# Candidate edits to a minibinder against 6,7-dimethyl-8-ribityllumazine synthase

Target, 6,7-dimethyl-8-ribityllumazine synthase: MSKAGAPTLSVDGTGLRVAVVAASRHTTVMDGLLDGARRALAEAHVEDVREVRVPGSFELPVAAARLAREGYDAVVALGVVIRGGTPHFDYVCQAATWGLTQASVETGVPVGFGVLTCDDEQQALDRAGLPGSAEDKGHEAATAAVATVLALR

Starting binder, the first parent sequence: SEEETEEEFDKIALKLVDLFPEFFEKKKSMNKKEFKELKKEALKKIFEYLDALKKIAEENPENEEIKELYNDIRFFAYFQADVIKRQS

Modelled complex:
């Protein structure tokens, strides 16, 4: 009934141009993250949305940096990394985290961080804003990106 | 063995990816002269590691997972290099 605490959940992104870049692996999880981001952007009244797909989380930083430099007001980066029995999880997570941070810092464009790093698929499903999920991380990432743009104006 | 090849690949890949946070941590405590040398060293290591990963992938063409992972890491490595080149 009442307003949420800061930051506000009700953001007005009218006139903003937002890019969404999403990894392609783990289709069900990614569908949830994308749906969440789309809902958040619609709720924020963002009408100029570009969606881009990349193979995996390693490609998110270069894609985010390119989109940021093309004049989008914010980039929402979506991905999922699920731990396996190898060190692959560790270096993909580090690459995505540091890479997206630098894409944002280098361009001055907010990058909404919607990359799930999970121990198993069920954990990822539970955060992806699907029916029965405990969390809606795609929605949160897109909302945070818009809110950050507005805060910095 | 396939397991040993994959372990060697992952070890090198981790070192390559770790260069990014290591570079920025070291940058915090350097003057301009030291930083210029840090950039040069970091760029050299990125491509040395990438070349090593490429060699492993080329020597094991039947391993589709390593081939795909090398192609993915290559994009990240070029992004790393570009970011580091721009640092001042």

Every structure and every outcome below is computed; none of it comes from a binding measurement.

## 1. A13G, L14Q, L69Q

Under the A13G, L14Q, L69Q variant, interaction with the target is predicted to be favoured over the parent sequence. Positions 13 and 14 sit on binder helix 1, and position 69 on helix 3. In the parent, A13 and L14 both lie against the target's Y91, while L69 covers F58 and H88. After the edits, G13 hardly meets Y91. Q14 keeps Y91 and adds a hydrogen bond to the target's Q94. Q69 holds on to H88 but gives up F58. A polar side chain at 14 plausibly suits a spot flanked by Y91 and Q94, though the three edits are not separated here. All three carry forward into the new parent sequence.

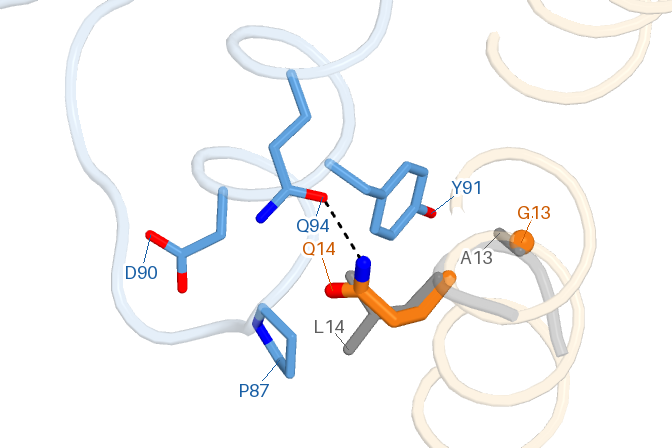
Close-up of L14Q and A13G, with the old side chains gray, the new ones orange and the target's P87, D90, Y91 and Q94 blue. The close-ups each come from a single predicted structure, whose polar contacts are dashed; the discussion ignores those that don't recur across predictions.

## 2. V17T, F24Y, Q87R

LOG variant=V17T, F24Y, Q87R predicted outcome: binder likely much looser than the parent sequence. V17, on helix 1, nestles among the target's F58, Y91, Q94 and A95. F24, further along that helix, rests on Q102, and Q87, in the loop after helix 3, hydrogen-bonds to E106. The model gives no trustworthy placement for the edited binder, so the new contacts are unknown. One likely contributor is V17T, which brings a polar hydroxyl into a largely nonpolar contact. The parent sequence stays.

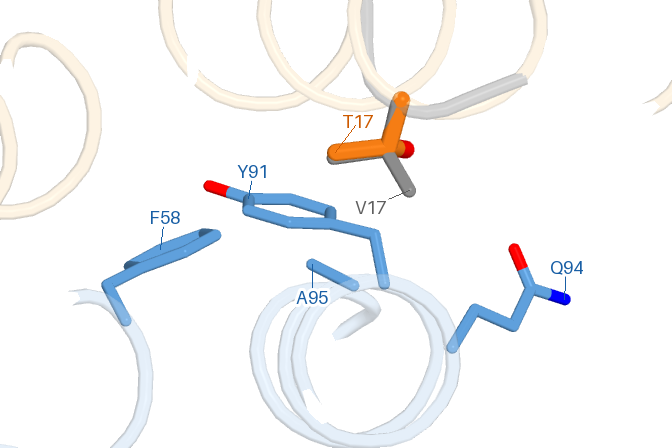
Close-up of V17T with the target's F58, Y91, Q94 and A95.

## 3. Q14E, K27R, Q69L

With Q14E, K27R and Q69L, predicted binding comes out about equal to the parent sequence. E14 still lies against the target's Y91 but loses the hydrogen bond to Q94. L69 regains F58 while keeping H88. K27, on helix 1, has no steady target contact either before or after becoming arginine. Elsewhere, the binder's D82 forms a salt bridge with the target's R69. The gains and losses may simply offset one another. None of these edits carries forward.

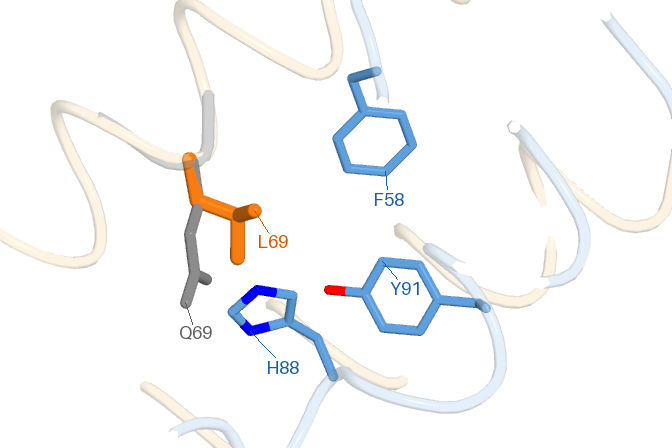
Close-up of Q69L with the target's F58, H88 and Y91.

## 4. F75R

Binder with F75R: a far weaker predicted hit than the parent sequence. This is a single edit on helix 3, so the effect belongs to position 75. F75 lies against the target's E59 and V62. R75 forms a salt bridge with E59 but loses V62, and contacts fade elsewhere too: V17 with F58, D72 with E59, and F79 with Q102. The likely reading is that one new charge pair does not repay the lost nonpolar packing. F75 stays in the parent sequence.

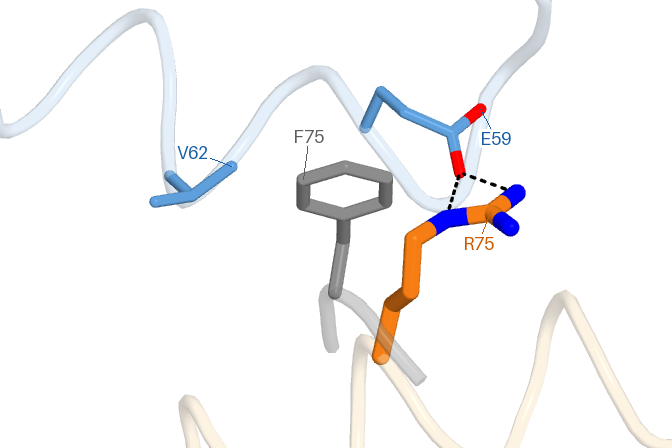
Close-up of F75R with the target's E59 and V62.

## 5. D10Y, V17F, F20A

The binder with D10Y, V17F and F20A should, by prediction, bind the target far less avidly than the parent sequence. All three positions are on helix 1. D10 touches the target's P87, H88 and Y91 and hydrogen-bonds to Y91. V17 fills its place among F58, Y91, Q94 and A95, and F20 covers W98 and Q102. No reliable pose emerges for the edited binder. F20A probably hurts by removing most of the side chain that faces W98, but the other two edits could matter as much. The parent sequence is unchanged.

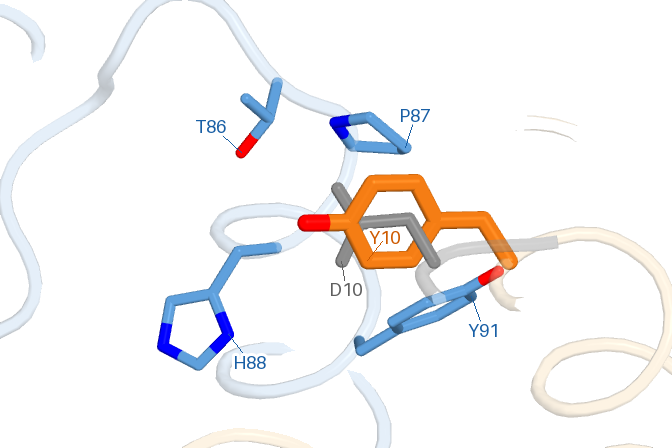
Close-up of D10Y with the target's T86, P87, H88 and Y91.

## 6. Q14R, F20V, N71L

Under the Q14R, F20V, N71L variant, interaction with the target is predicted to be strongly disfavoured. In the parent, Q14 touches Y91 and hydrogen-bonds to Q94, F20 lies on W98 and Q102, and N71, on helix 3, only grazes the target's E59. The modelled complex is too uncertain to read new contacts from. Valine at 20 has no aromatic ring to set against W98, a plausible but unisolated part of the loss. The parent sequence stays as it is.

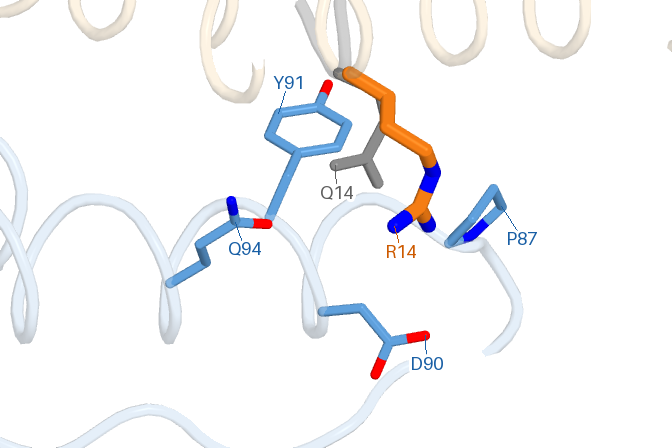
Close-up of Q14R with the target's P87, D90, Y91 and Q94.

## 7. F24L, D72N, F75L

LOG variant=F24L, D72N, F75L predicted outcome: binder likely far looser than the parent sequence. F24 rests on the target's Q102. On helix 3, D72 touches F58 and E59, with its negative charge uncomfortably near that of E59, and F75 covers E59 and V62. D72N would ease the like-charge clash, yet the combination still fares badly, and its pose cannot be trusted. F75L is a reasonable suspect because leucine lacks the aromatic ring, and F75R alone is also predicted to be costly. Nothing carries forward.

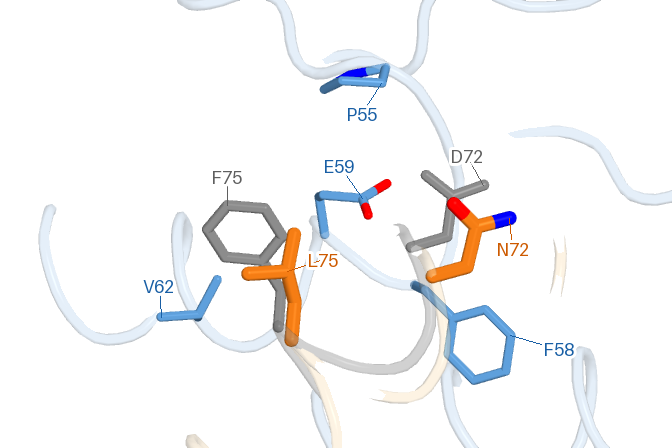
Close-up of D72N and F75L with the target's P55, F58, E59 and V62.

## 8. Q14E, Q69L, F76L

With Q14E, Q69L and F76L, predicted binding comes out far weaker than for the parent sequence. Q14 and Q69 contact the target's Y91 and H88 respectively, and F76, on helix 3, lies against F58 and A95. The new arrangement is not resolved with confidence. The comparison with candidate 3 is useful: Q14E and Q69L, joined there by the contact-free K27R, come out level. Suspicion therefore falls mainly on F76L, which swaps an aromatic ring for a smaller side chain. F76 stays in the parent sequence.

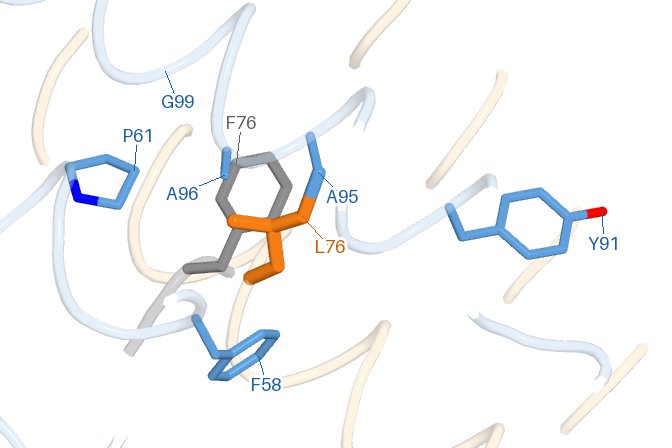
Close-up of F76L with the target's F58, P61, Y91, A95, A96 and G99.

## 9. Q14K

Binder with Q14K: a stronger predicted hit than the parent sequence. K14 still lies against the target's Y91, but the hydrogen bond to Q94 goes, and D10 lets go of P87. The listed contacts therefore shrink while the prediction improves, and they do not explain the gain. The result does show that a positive charge at 14 is acceptable, which makes Q14R a less obvious culprit in candidate 6. K14 joins G13 and Q69 in the new parent sequence.

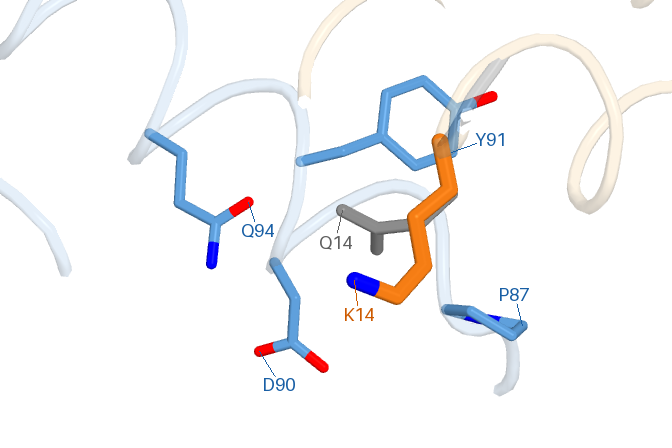
Close-up of Q14K with the target's P87, D90, Y91 and Q94.

## 10. Q69M, D82T, Q87F

The binder with Q69M, D82T and Q87F should, by prediction, bind the target far less avidly than the parent sequence. M69 gains contact with F58 and Y91 while keeping H88. D82, on helix 3, barely meets the target's R69, and T82 does not meet it steadily. F87 loses the hydrogen bond that Q87 makes to E106, although the binder's R86 picks up a salt bridge with that same residue and D10 gains a hydrogen bond to H88. These mixed changes do not account for so large a drop. The parent sequence remains.

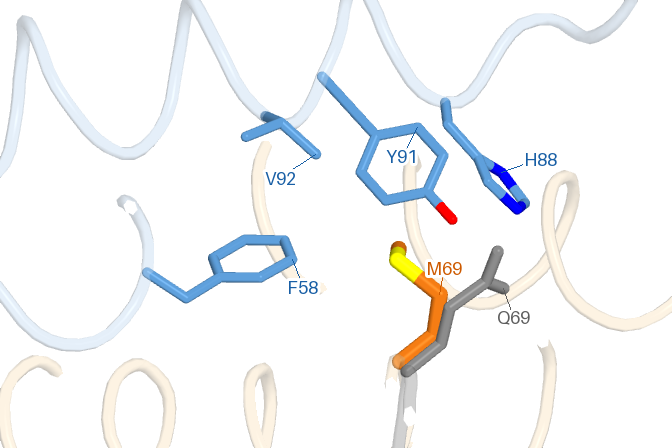
Close-up of Q69M with the target's F58, H88, Y91 and V92.

## 11. D10M, Q69L, I73V

Under the D10M, Q69L, I73V variant, interaction with the target is predicted to be strongly disfavoured. D10 lies by the target's H88 and Y91 and hydrogen-bonds to Y91; Q69 touches H88; I73, on helix 3, rests on F58. No dependable pose is available for the edited form. Methionine cannot replace the charged, hydrogen-bonding group of D10, which may be part of the trouble. Q69L looks less suspect, having been tolerated in candidate 3. All three positions keep their parent residues.

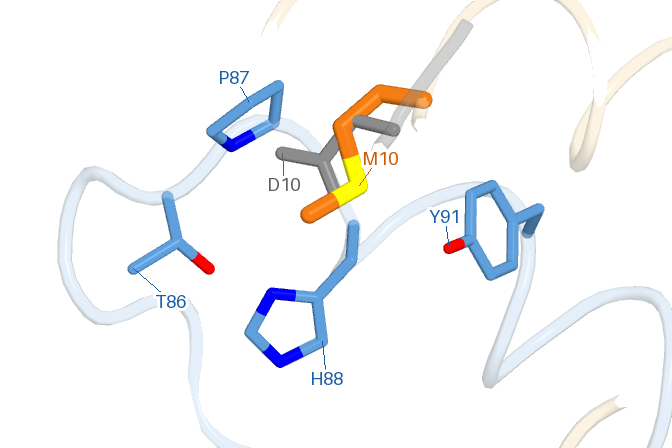
Close-up of D10M with the target's T86, P87, H88 and Y91.

## 12. Q69A, I73V, F76L

LOG variant=Q69A, I73V, F76L predicted outcome: binder likely far looser than the parent sequence. The edits line one face of helix 3, where Q69 touches the target's H88, I73 rests on F58, and F76 covers F58 and A95. Each replacement is smaller than the original, so lost packing is the natural inference, but the model offers no firm pose to confirm it. F76L again appears in a poor combination, as does I73V. The parent sequence holds.

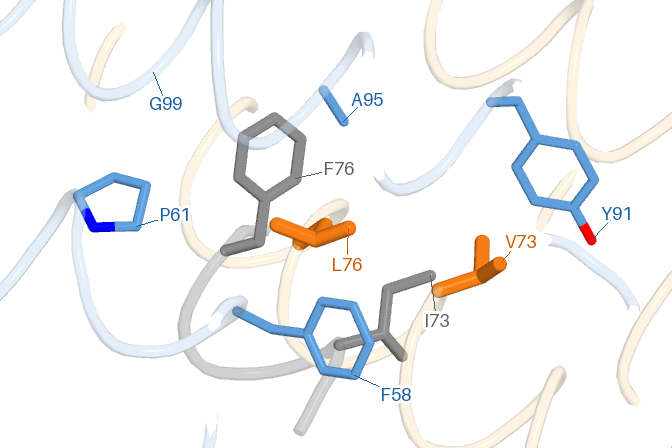
Close-up of F76L and I73V with the target's F58, P61, Y91, A95 and G99.

## 13. K14Q, F20Y, P21K

With K14Q, F20Y and P21K, predicted binding comes out stronger than for the parent sequence. Q14 restores the hydrogen bond to Q94 beside its Y91 contact. Y20 keeps W98, gives up Q102 and gains its own hydrogen bond to Q94. K21 swaps P21's contact with W98 for a glancing one with Q94. D18 also bonds to Q94, while Q87 loses E106. Tyrosine probably helps by pairing an aromatic ring with a polar hydroxyl, though K14Q and P21K change alongside it. All three edits enter the new parent sequence.

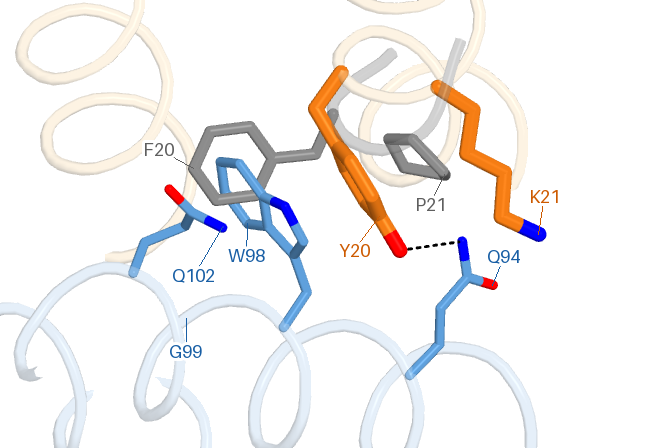
Close-up of F20Y and P21K with the target's Q94, W98, G99 and Q102.

## 14. E68R, F79L, R86Y

Binder with E68R, F79L and R86Y: a far weaker predicted hit than the parent sequence. All three sit on helix 3. E68 forms a salt bridge with the target's R25. F79 is the broadest contact, reaching P61, V62, W98, G99, Q102 and A103. R86 sits near R69, a like charge. The edited complex has no credible pose. E68R likely turns attraction to R25 into repulsion, but F79L also trims a central side chain, and the two cannot be separated. The parent sequence is kept.

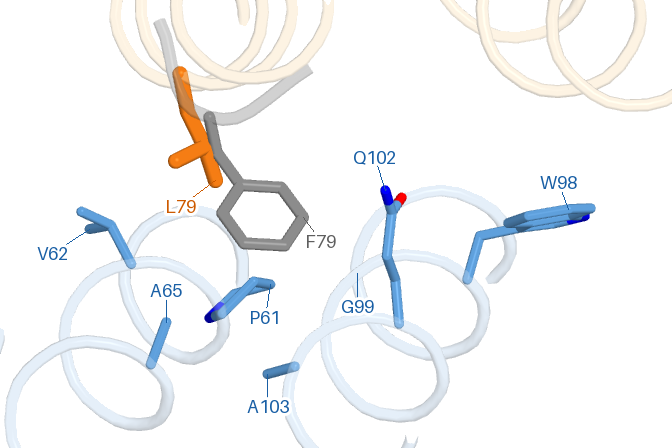
Close-up of F79L with the target's P61, V62, A65, W98, G99, Q102 and A103.

## 15. G13A, Y20M, K21P

The binder with G13A, Y20M and K21P should, by prediction, bind the target less avidly than the parent sequence. A13 regains Y91, M20 covers W98 and Q102, and P21 returns to W98. Against that, the hydrogen bonds from Y20 and D18 to the target's Q94 both disappear. Nonpolar contact is thus largely maintained while polar contact shrinks, which probably contributes to the loss. The edits are not carried forward.

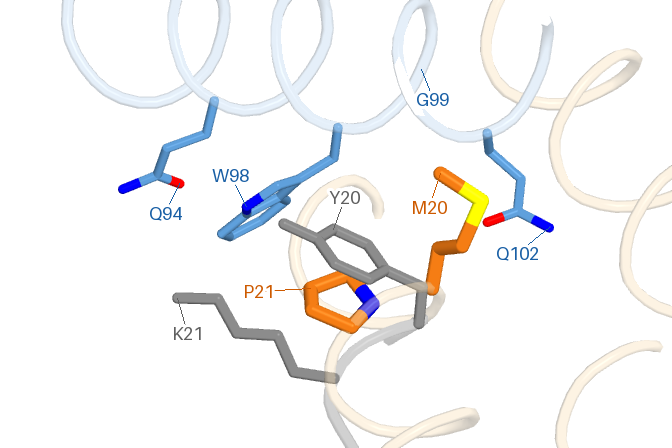
Close-up of Y20M and K21P with the target's Q94, W98, G99 and Q102.

## The best design and what the target wants

The best design is the parent sequence from candidate 13. It carries A13G, L14Q, F20Y, P21K and L69Q relative to the start, and is predicted to bind far better than that start.

Final binder: SEEETEEEFDKIGQKLVDLYKEFFEKKKSMNKKEFKELKKEALKKIFEYLDALKKIAEENPENEEIKEQYNDIRFFAYFQADVIKRQS

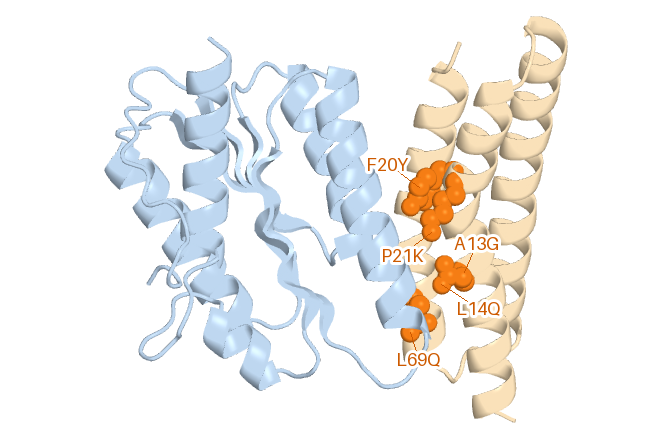
The whole final complex, with the target pale blue, the binder pale orange and the side chains that differ from the start shown as orange spheres.

The predictions favor a nonpolar core from helix 3, set against the target's F58, P61, V62, A95 and W98. F75 is the clearest case: arginine alone is costly there. F76 should probably stay aromatic, and F79 and I73 are best left alone, although their replacements were only tried in combinations. On helix 1, V17 belongs to the same nonpolar patch, and neither threonine nor phenylalanine appears in a successful combination there.

Around that core, the predictions favor polar partners. Position 14 accepts glutamine or lysine beside Y91, and position 20 seems best as tyrosine, with its ring on W98 and a hydrogen bond to Q94. Acidic D10, near Y91, and E68, facing R25, are worth keeping. Position 69 is more forgiving: glutamine works, and leucine can be level.

What to avoid is a charge in place of F75, smaller side chains along the helix 3 core, and probably a positive charge opposite R25. More contacts alone are a poor guide, since Q14K improves the prediction while losing some.